Engineer: The target is a SUEL-type lectin domain-containing protein from Astrocoeniina, possibly just one domain of it: MRAPWELRFICWCLSWLFTAFGFPFESNLTEWVRQANATALGCEGHMLTLSCAGQEEGLKINSAFWGRNDLKTCIPDKPREQMKMCSPVEPLYAVKKLRHVCEGQPTCGFPVSDAFFEKPLCPGVSKFLKVVYDCRMMSGMGAK

The starting minibinder is: NQEYRDLQQMLRDIQQQYRDYMRQNSGGSSELRERRRQAYKIYKEMVRQLRQAMREEQQRQQRRRRQQ

The predicted pose of the binder on its target:
Amino acid sequence: MRAPWELRFICWCLSWLFTAFGFPFESNLTEWVRQANATALGCEGHMLTLSCAGQEEGLKINSAFWGRNDLKTCIPDKPREQMKMCSPVEPLYAVKKLRHVCEGQPTCGFPVSDAFFEKPLCPGVSKFLKVVYDCRMMSGMGAK
Amino acid sequence: NQEYRDLQQMLRDIQQQYRDYMRQNSGGSSELRERRRQAYKIYKEMVRQLRQAMREEQQRQQRRRRQQ
């Protein structure tokens, strides 16, 4: 029988708790499968912070949209002038930027702006950022 | 009715933006096709929302006129 590194912690809690429930052998798979995606929304001109609950968790950025794809999110003061269509030229740029800046960190804060994304996009349009992310345990093996 | 005219202008602006985007991203590469596909989805949803808002504003104005 193979003993994954998680059995080390089981031995610490010890034999009488045998976790006859099999919990330690499946915890990696069940934790991974049971992690729920979180969604964050940032309006242009505001700070957005992505956070994991524990300092031992790291951010994993699954998708991101930087632009305007509806008329109901982040409604600006002058909707007629500022709520126009804004489709990003590089659809994957926002997720790649956020992965570069944020992935693996327990928290990540940044201004939601053209300056942060290093490219002007749709001048005059009130934009927003939608991010889908989750949090992964940073194991001792993954701390490289 | 200013609210309705604003909605009409927003619709014209979005339609023009869409035409310009499609022209600027015309071509056969997979990258350009994906840009156009994404823009079409955004365009359709925004036009649908806008036309719904226009219908609701017309109904509101009609009710207001009957009550005067």
């Amino acid at each position: 029988m193979r003993a994954p590194w998680e059995l080390r912690f089981i031995c610490w809690c010890l034999s009488w708790l045998f976790t006859a429930f099999g919990f330690p052998f499946e915890s990696n798979l069940t934790e991974w499968v049971r992690q729920a995606n979180a969604t964050a929304l940032g309006c242009e001109g505001h700070m957005l912070t992505l956070s994991c609950a524990g300092q031992e968790e790291g951010l994993k950025i699954n998708s991101a949209f930087w632009g305007r794809n509806d008329l109901k999110t982040c409604i600006p003061d002058k909707p007629r002038e500022q709520m126009k269509m804004c489709s990003p030229v590089e659809p994957l740029y926002a997720v790649k930027k956020l992965r570069h800046v944020c992935e693996g960190q327990p928290t990540c804060g940044f201004p939601v702006s053209d300056a942060f994304f290093e490219k002007p996009l749709c001048p005059g349009v009130s934009k927003f950022l939608k991010v889908v992310y989750d949090c992964r345990m940073m194991s001792g093996m993954g701390a490289k | 009715n200013q609210e309705y005219r604003d909605l009409q202008q927003m619709l014209r602006d979005i339609q023009q933006q869409y035409r310009d985007y499609m022209r600027q991203n015309s071509g056969g590469s997979s990258e350009l096709r994906e840009r156009r596909r994404q823009a079409y989805k955004i365009y359709k949803e925004m036009v649908r929302q806008l036309r719904q808002a226009m219908r609701e504003e017309q109904q509101r104005q009609q009710r207001r006129r009957r009550q005067q």

Analyst: All structures and binding changes here are computed predictions, not measurements.

Engineer: The first trial makes D6->N and Q17->R in the binder's first helix. What happens?

Analyst: The modelled interface deteriorates sharply, and the binder sits differently. D6 forms a salt bridge with target R80, which neutral N6 cannot keep. Q17 lies against target K84 and M85, hydrogen-bonding to the M85 backbone, whereas R17 only grazes S87 and V89. Either loss could matter. The starting binder remains the working design.

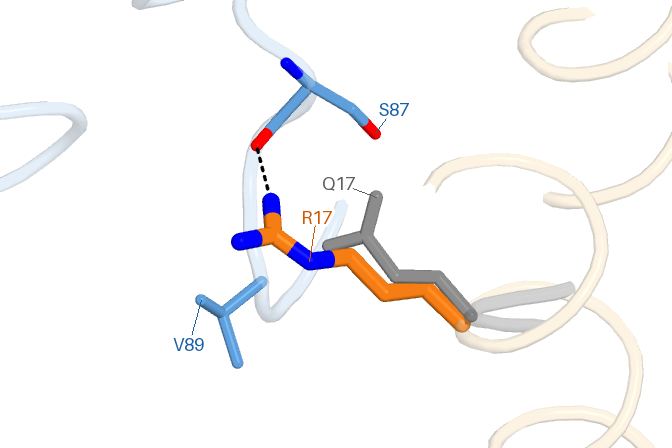
Q17->R near target S87 and V89, with the old binder overlaid on the new pose: old side chain gray, new orange, target residues blue. Here and below, any dashes link polar atoms that lie close in one sampled model; the text follows the consensus of the predictions, so the two can differ.

Engineer: What about A39->T with M46->L, in the second helix?

Analyst: The modelled interaction gets much weaker, and the binder has no reliable placement. A39 only brushes target M85 and S87, but M46 spans R68 through L71, plus K84 and M85. Shorter, branched leucine may miss that reach, though threonine could also be responsible.

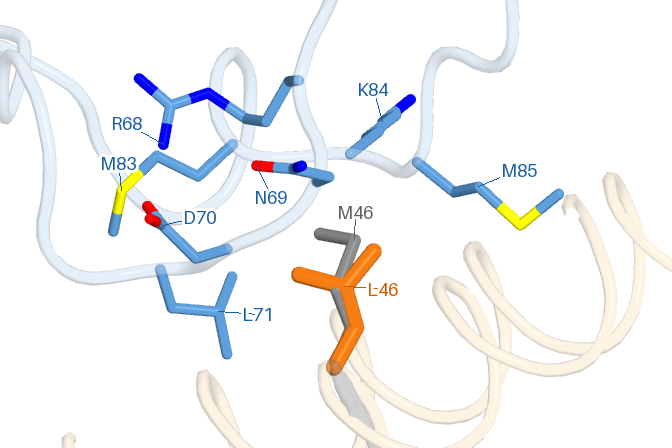
M46->L overlaid on the earlier pose, with target R68 through L71 and M83 through M85.

Engineer: And I42->L alone?

Analyst: The modelled interface deteriorates badly, leaving no trustworthy pose. I42 nestles against target F65, N69, M85 and S87. Leucine is the same size but branches farther out, so shape appears to matter here.

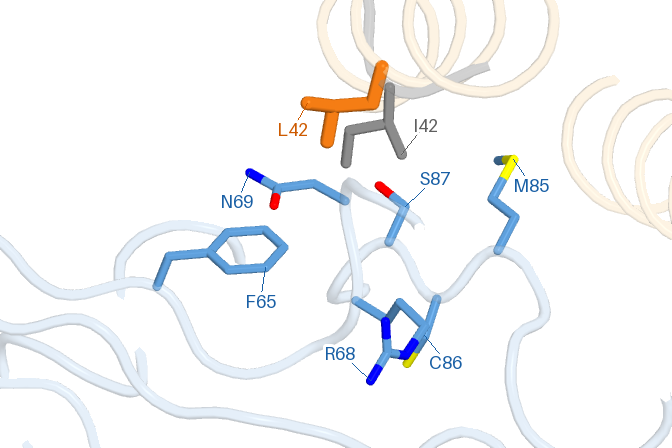
I42->L overlaid on the earlier pose, near target F65, N69, M85 and S87.

Engineer: How do M10->Q and Q17->A fare?

Analyst: They make the modelled interaction far weaker, with placement uncertain. M10 rests against target R80 and M83, and glutamine makes that surface polar. Alanine cannot supply Q17's side-chain hydrogen bond. The two effects cannot be separated.

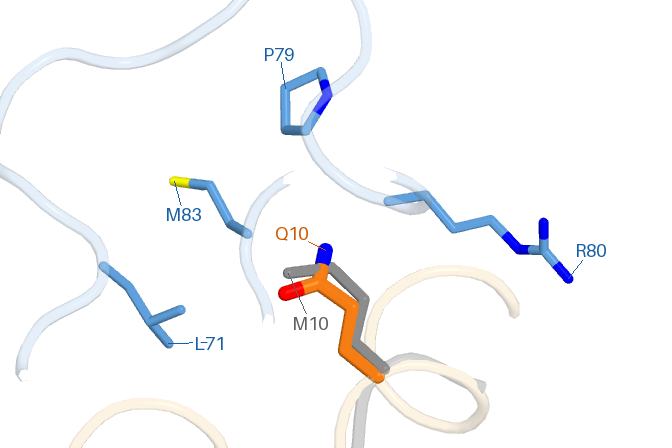
M10->Q overlaid on the earlier pose, near target R80 and M83.

Engineer: Suppose M10->L comes with L50->H?

Analyst: The modelled interface deteriorates greatly, and no dependable pose emerges. Leucine keeps position 10 hydrophobic but shortens its reach toward target R80. Histidine puts a polar ring where L50 meets target L71. Either could spoil the fit.

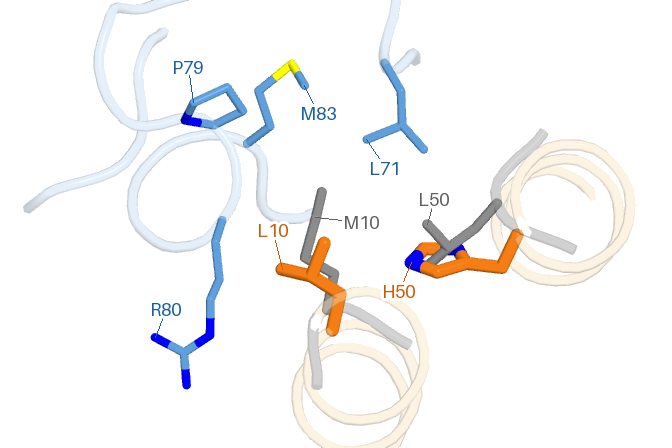
M10->L and L50->H overlaid on the earlier pose, with target L71, P79, R80 and M83.

Engineer: What does I42->M do?

Analyst: The modelled interaction weakens drastically, without a settled pose. Like leucine, methionine is hydrophobic but lacks isoleucine's branch near the backbone. That compact shape may be what fits among target F65, N69, M85 and S87.

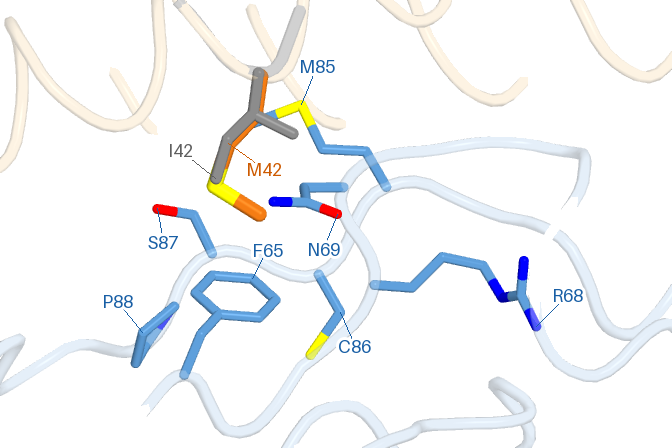
I42->M overlaid on the earlier pose, near target F65, N69, M85 and S87.

Engineer: And M46->Q?

Analyst: There is a steep deterioration in the modelled interface, and the binder's position is unresolved. Glutamine has similar length, but its amide is probably a poor substitute for methionine's nonpolar tip between target L71 and M85.

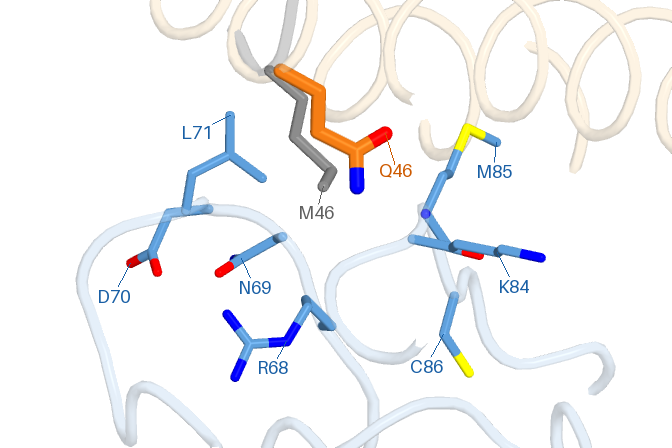
M46->Q overlaid on the earlier pose, with target R68 through L71 and K84 through C86.

Engineer: Next, Q17->T together with R35->Y?

Analyst: The modelled interaction becomes much weaker, with no credible arrangement. Both original side chains hydrogen-bond to the target's backbone, Q17 at M85 and R35 at V89. Threonine may be too short and tyrosine too rigid, but this pair cannot apportion the blame.

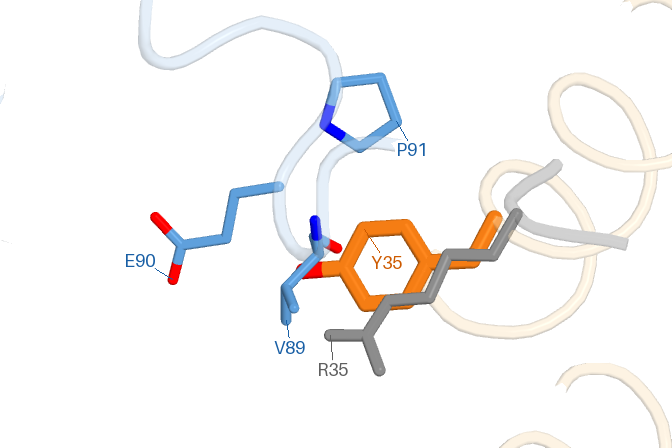
R35->Y beside target V89, E90 and P91.

Engineer: What comes of E45->P?

Analyst: The modelled interface deteriorates severely, and placement is unreliable. E45 only skims target N69, so that contact explains little. Proline likely distorts the second helix, right beside the binder's M46.

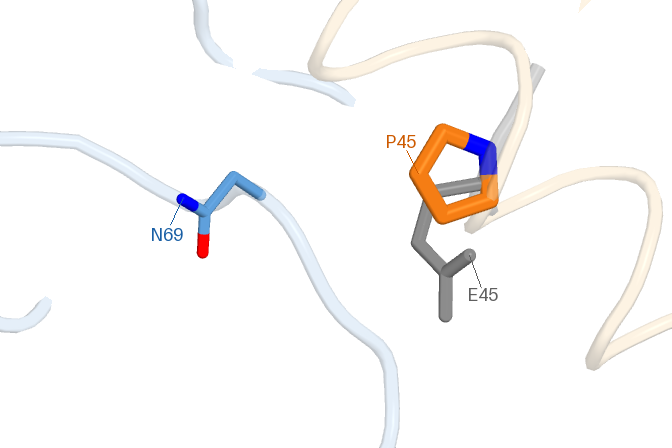
E45->P overlaid on the earlier pose, near target N69.

Engineer: And R35->Y by itself?

Analyst: The modelled interaction is far weaker, again without a convincing pose, so this mutation could account for the result with Q17->T. Whether the cause is the lost bond to target V89 or the added ring is unclear.

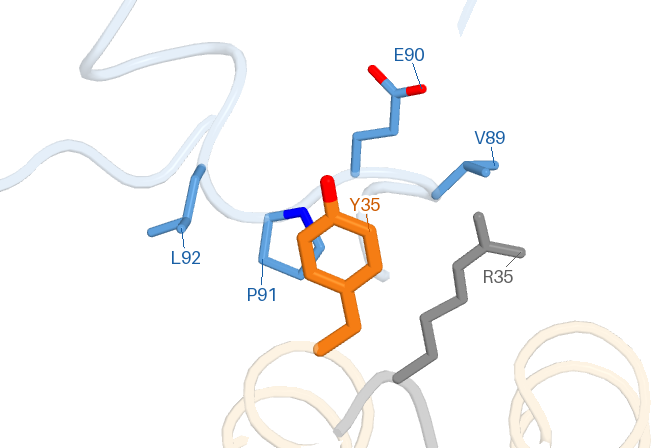
R35->Y beside target V89 through L92.

Engineer: How about D13->Y with Q38->L?

Analyst: The modelled interface deteriorates markedly, leaving the pose in doubt. Q38 touches target P88 and P91 and hydrogen-bonds to S87 and the P88 backbone; leucine's side chain cannot make those bonds. D13 has only glancing contact with target K84, but tyrosine's bulk could also interfere.

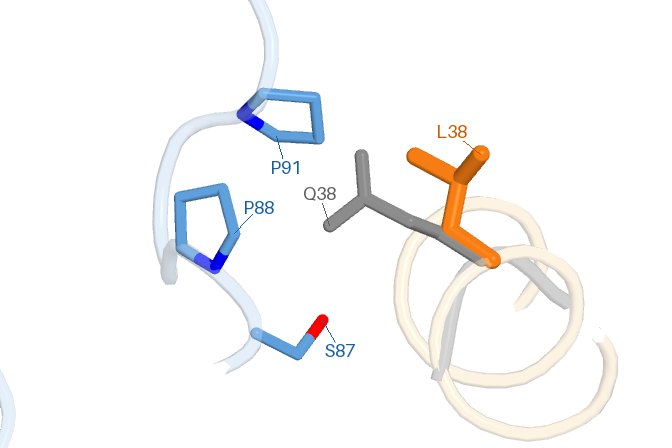
Q38->L overlaid on the earlier pose, near target S87, P88 and P91.

Engineer: What happens with A39->Y?

Analyst: The modelled interface improves. Where alanine hardly reaches target M85 and S87, tyrosine lies against both, plausibly filling spare room. Binder I14 also gains contact with M85. Meanwhile, binder Y18 and Y21 lose their contacts with M85 and S87, and R35 loses its bond to V89, so that bond seems dispensable here. A39->Y enters the working design.

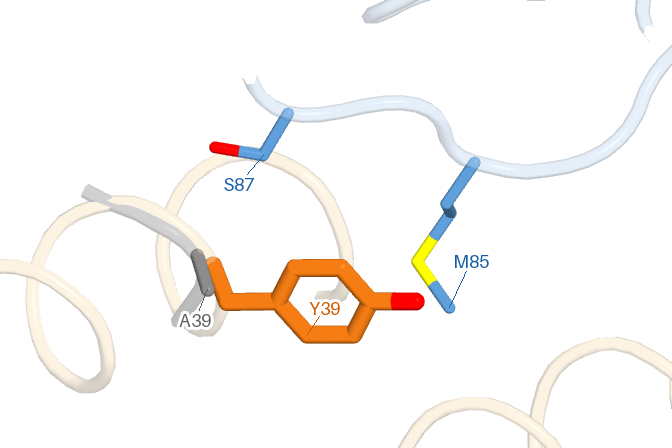
A39->Y with target M85 and S87.

Engineer: On that background, Q17->F?

Analyst: The modelled interaction weakens greatly, and no pose is dependable. Q17 still touches target M85 and bonds to its backbone. Phenylalanine offers bulk without a hydrogen-bonding group, which probably explains the loss. Q17 stays.

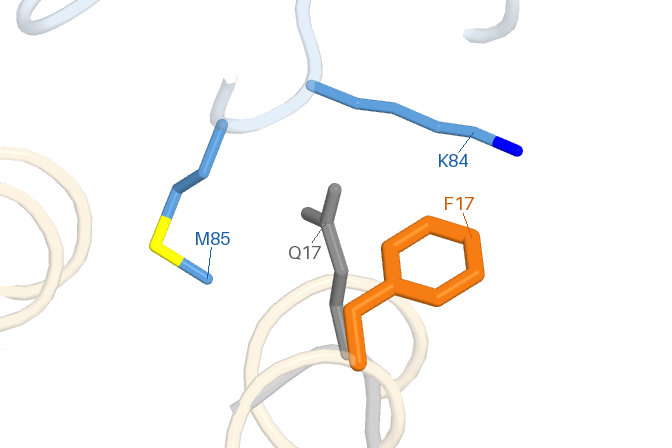
Q17->F overlaid on the earlier pose, near target K84 and M85.

Engineer: And I14->M with Q38->R?

Analyst: The modelled interaction gets stronger. M14 touches target M85 as I14 does, and R38 meets target P91, Q38's only remaining partner. Binder M46 loses contact with K84. Longer, flexible side chains may settle better, but the contacts do not explain the gain or single out either mutation. Both join the working design.

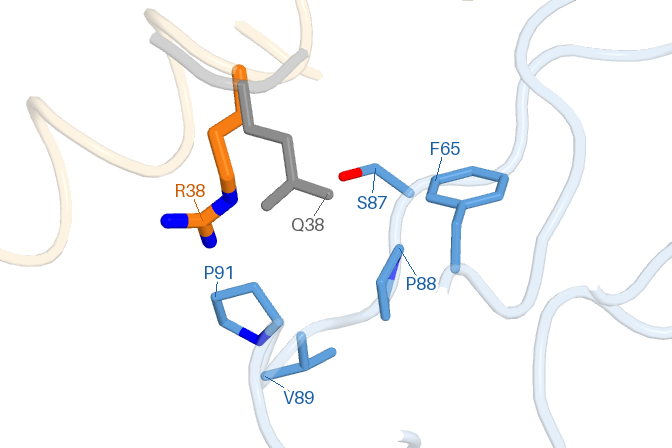
Q38->R with target F65, S87, P88, V89 and P91.

Engineer: What about M14->F with Y39->L?

Analyst: The modelled interface deteriorates heavily, and the placement becomes uncertain. Both positions touch target M85, with Y39 also covering S87. Rigid phenylalanine may crowd the site, or leucine may cover too little of it. Neither is kept.

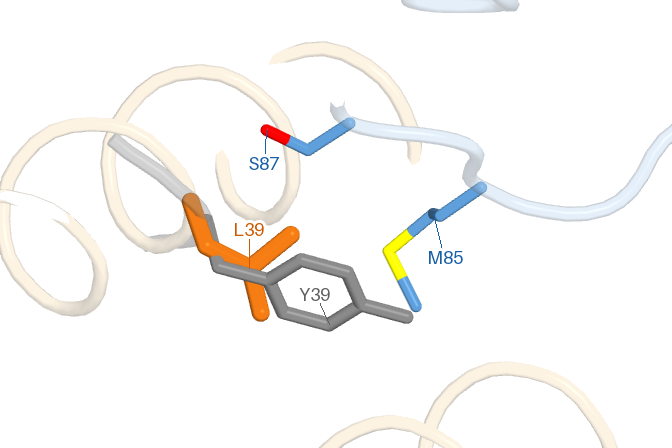
Y39->L overlaid on the earlier pose, near target M85 and S87.

Engineer: And Q17->K with L50->F?

Analyst: A much weaker modelled interaction results, with no reliable pose. Lysine replaces the amide bonded to target M85 with a positive charge near K84. Phenylalanine enlarges the side chain facing target L71. Either could be responsible.

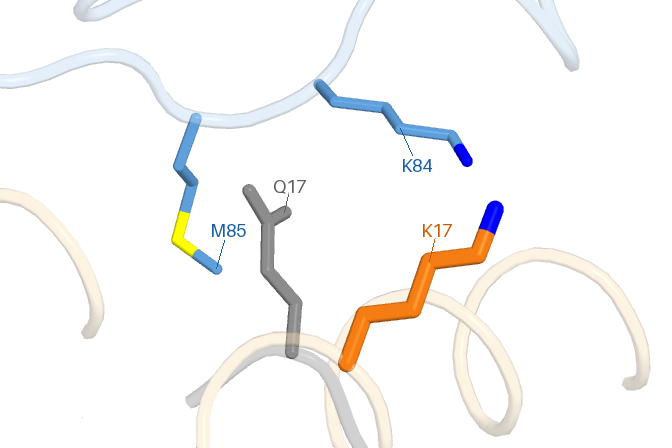
Q17->K overlaid on the earlier pose, near target K84 and M85.

Engineer: Which design comes out best?

Analyst: The one carrying I14->M, Q38->R and A39->Y. Its modelled interface is confidently placed and greatly improved over the start: NQEYRDLQQMLRDMQQQYRDYMRQNSGGSSELRERRRRYYKIYKEMVRQLRQAMREEQQRQQRRRRQQ

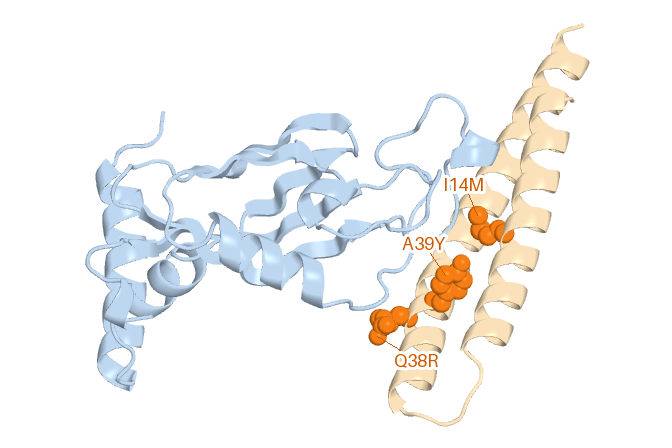
The final complex, with the target pale blue, the binder pale orange and mutated side chains as orange spheres.

Engineer: What does this target want from a binder?

Analyst: The predictions favor surrounding target M85, in a loop, with binder M14, Q17, Y39, I42, Y43 and M46. Position 39 benefits from a large aromatic side chain that also reaches S87. Position 42 prefers isoleucine to leucine or methionine. Position 46 suits a long, flexible nonpolar chain reaching target R68 through L71. Glutamines at 17 and 49 hydrogen-bond to the target backbone at M85 and L71, though 49 is never varied. At the edges, binder Q9 and M10 meet R80, R38 meets P91, and L50 meets L71.

The predictions argue against proline within the second helix, glutamine at 46, phenylalanine at 17 and, in the starting design, tyrosine at 35. Replacements at 10 and 50 fare poorly only in pairs, so those preferences are less certain.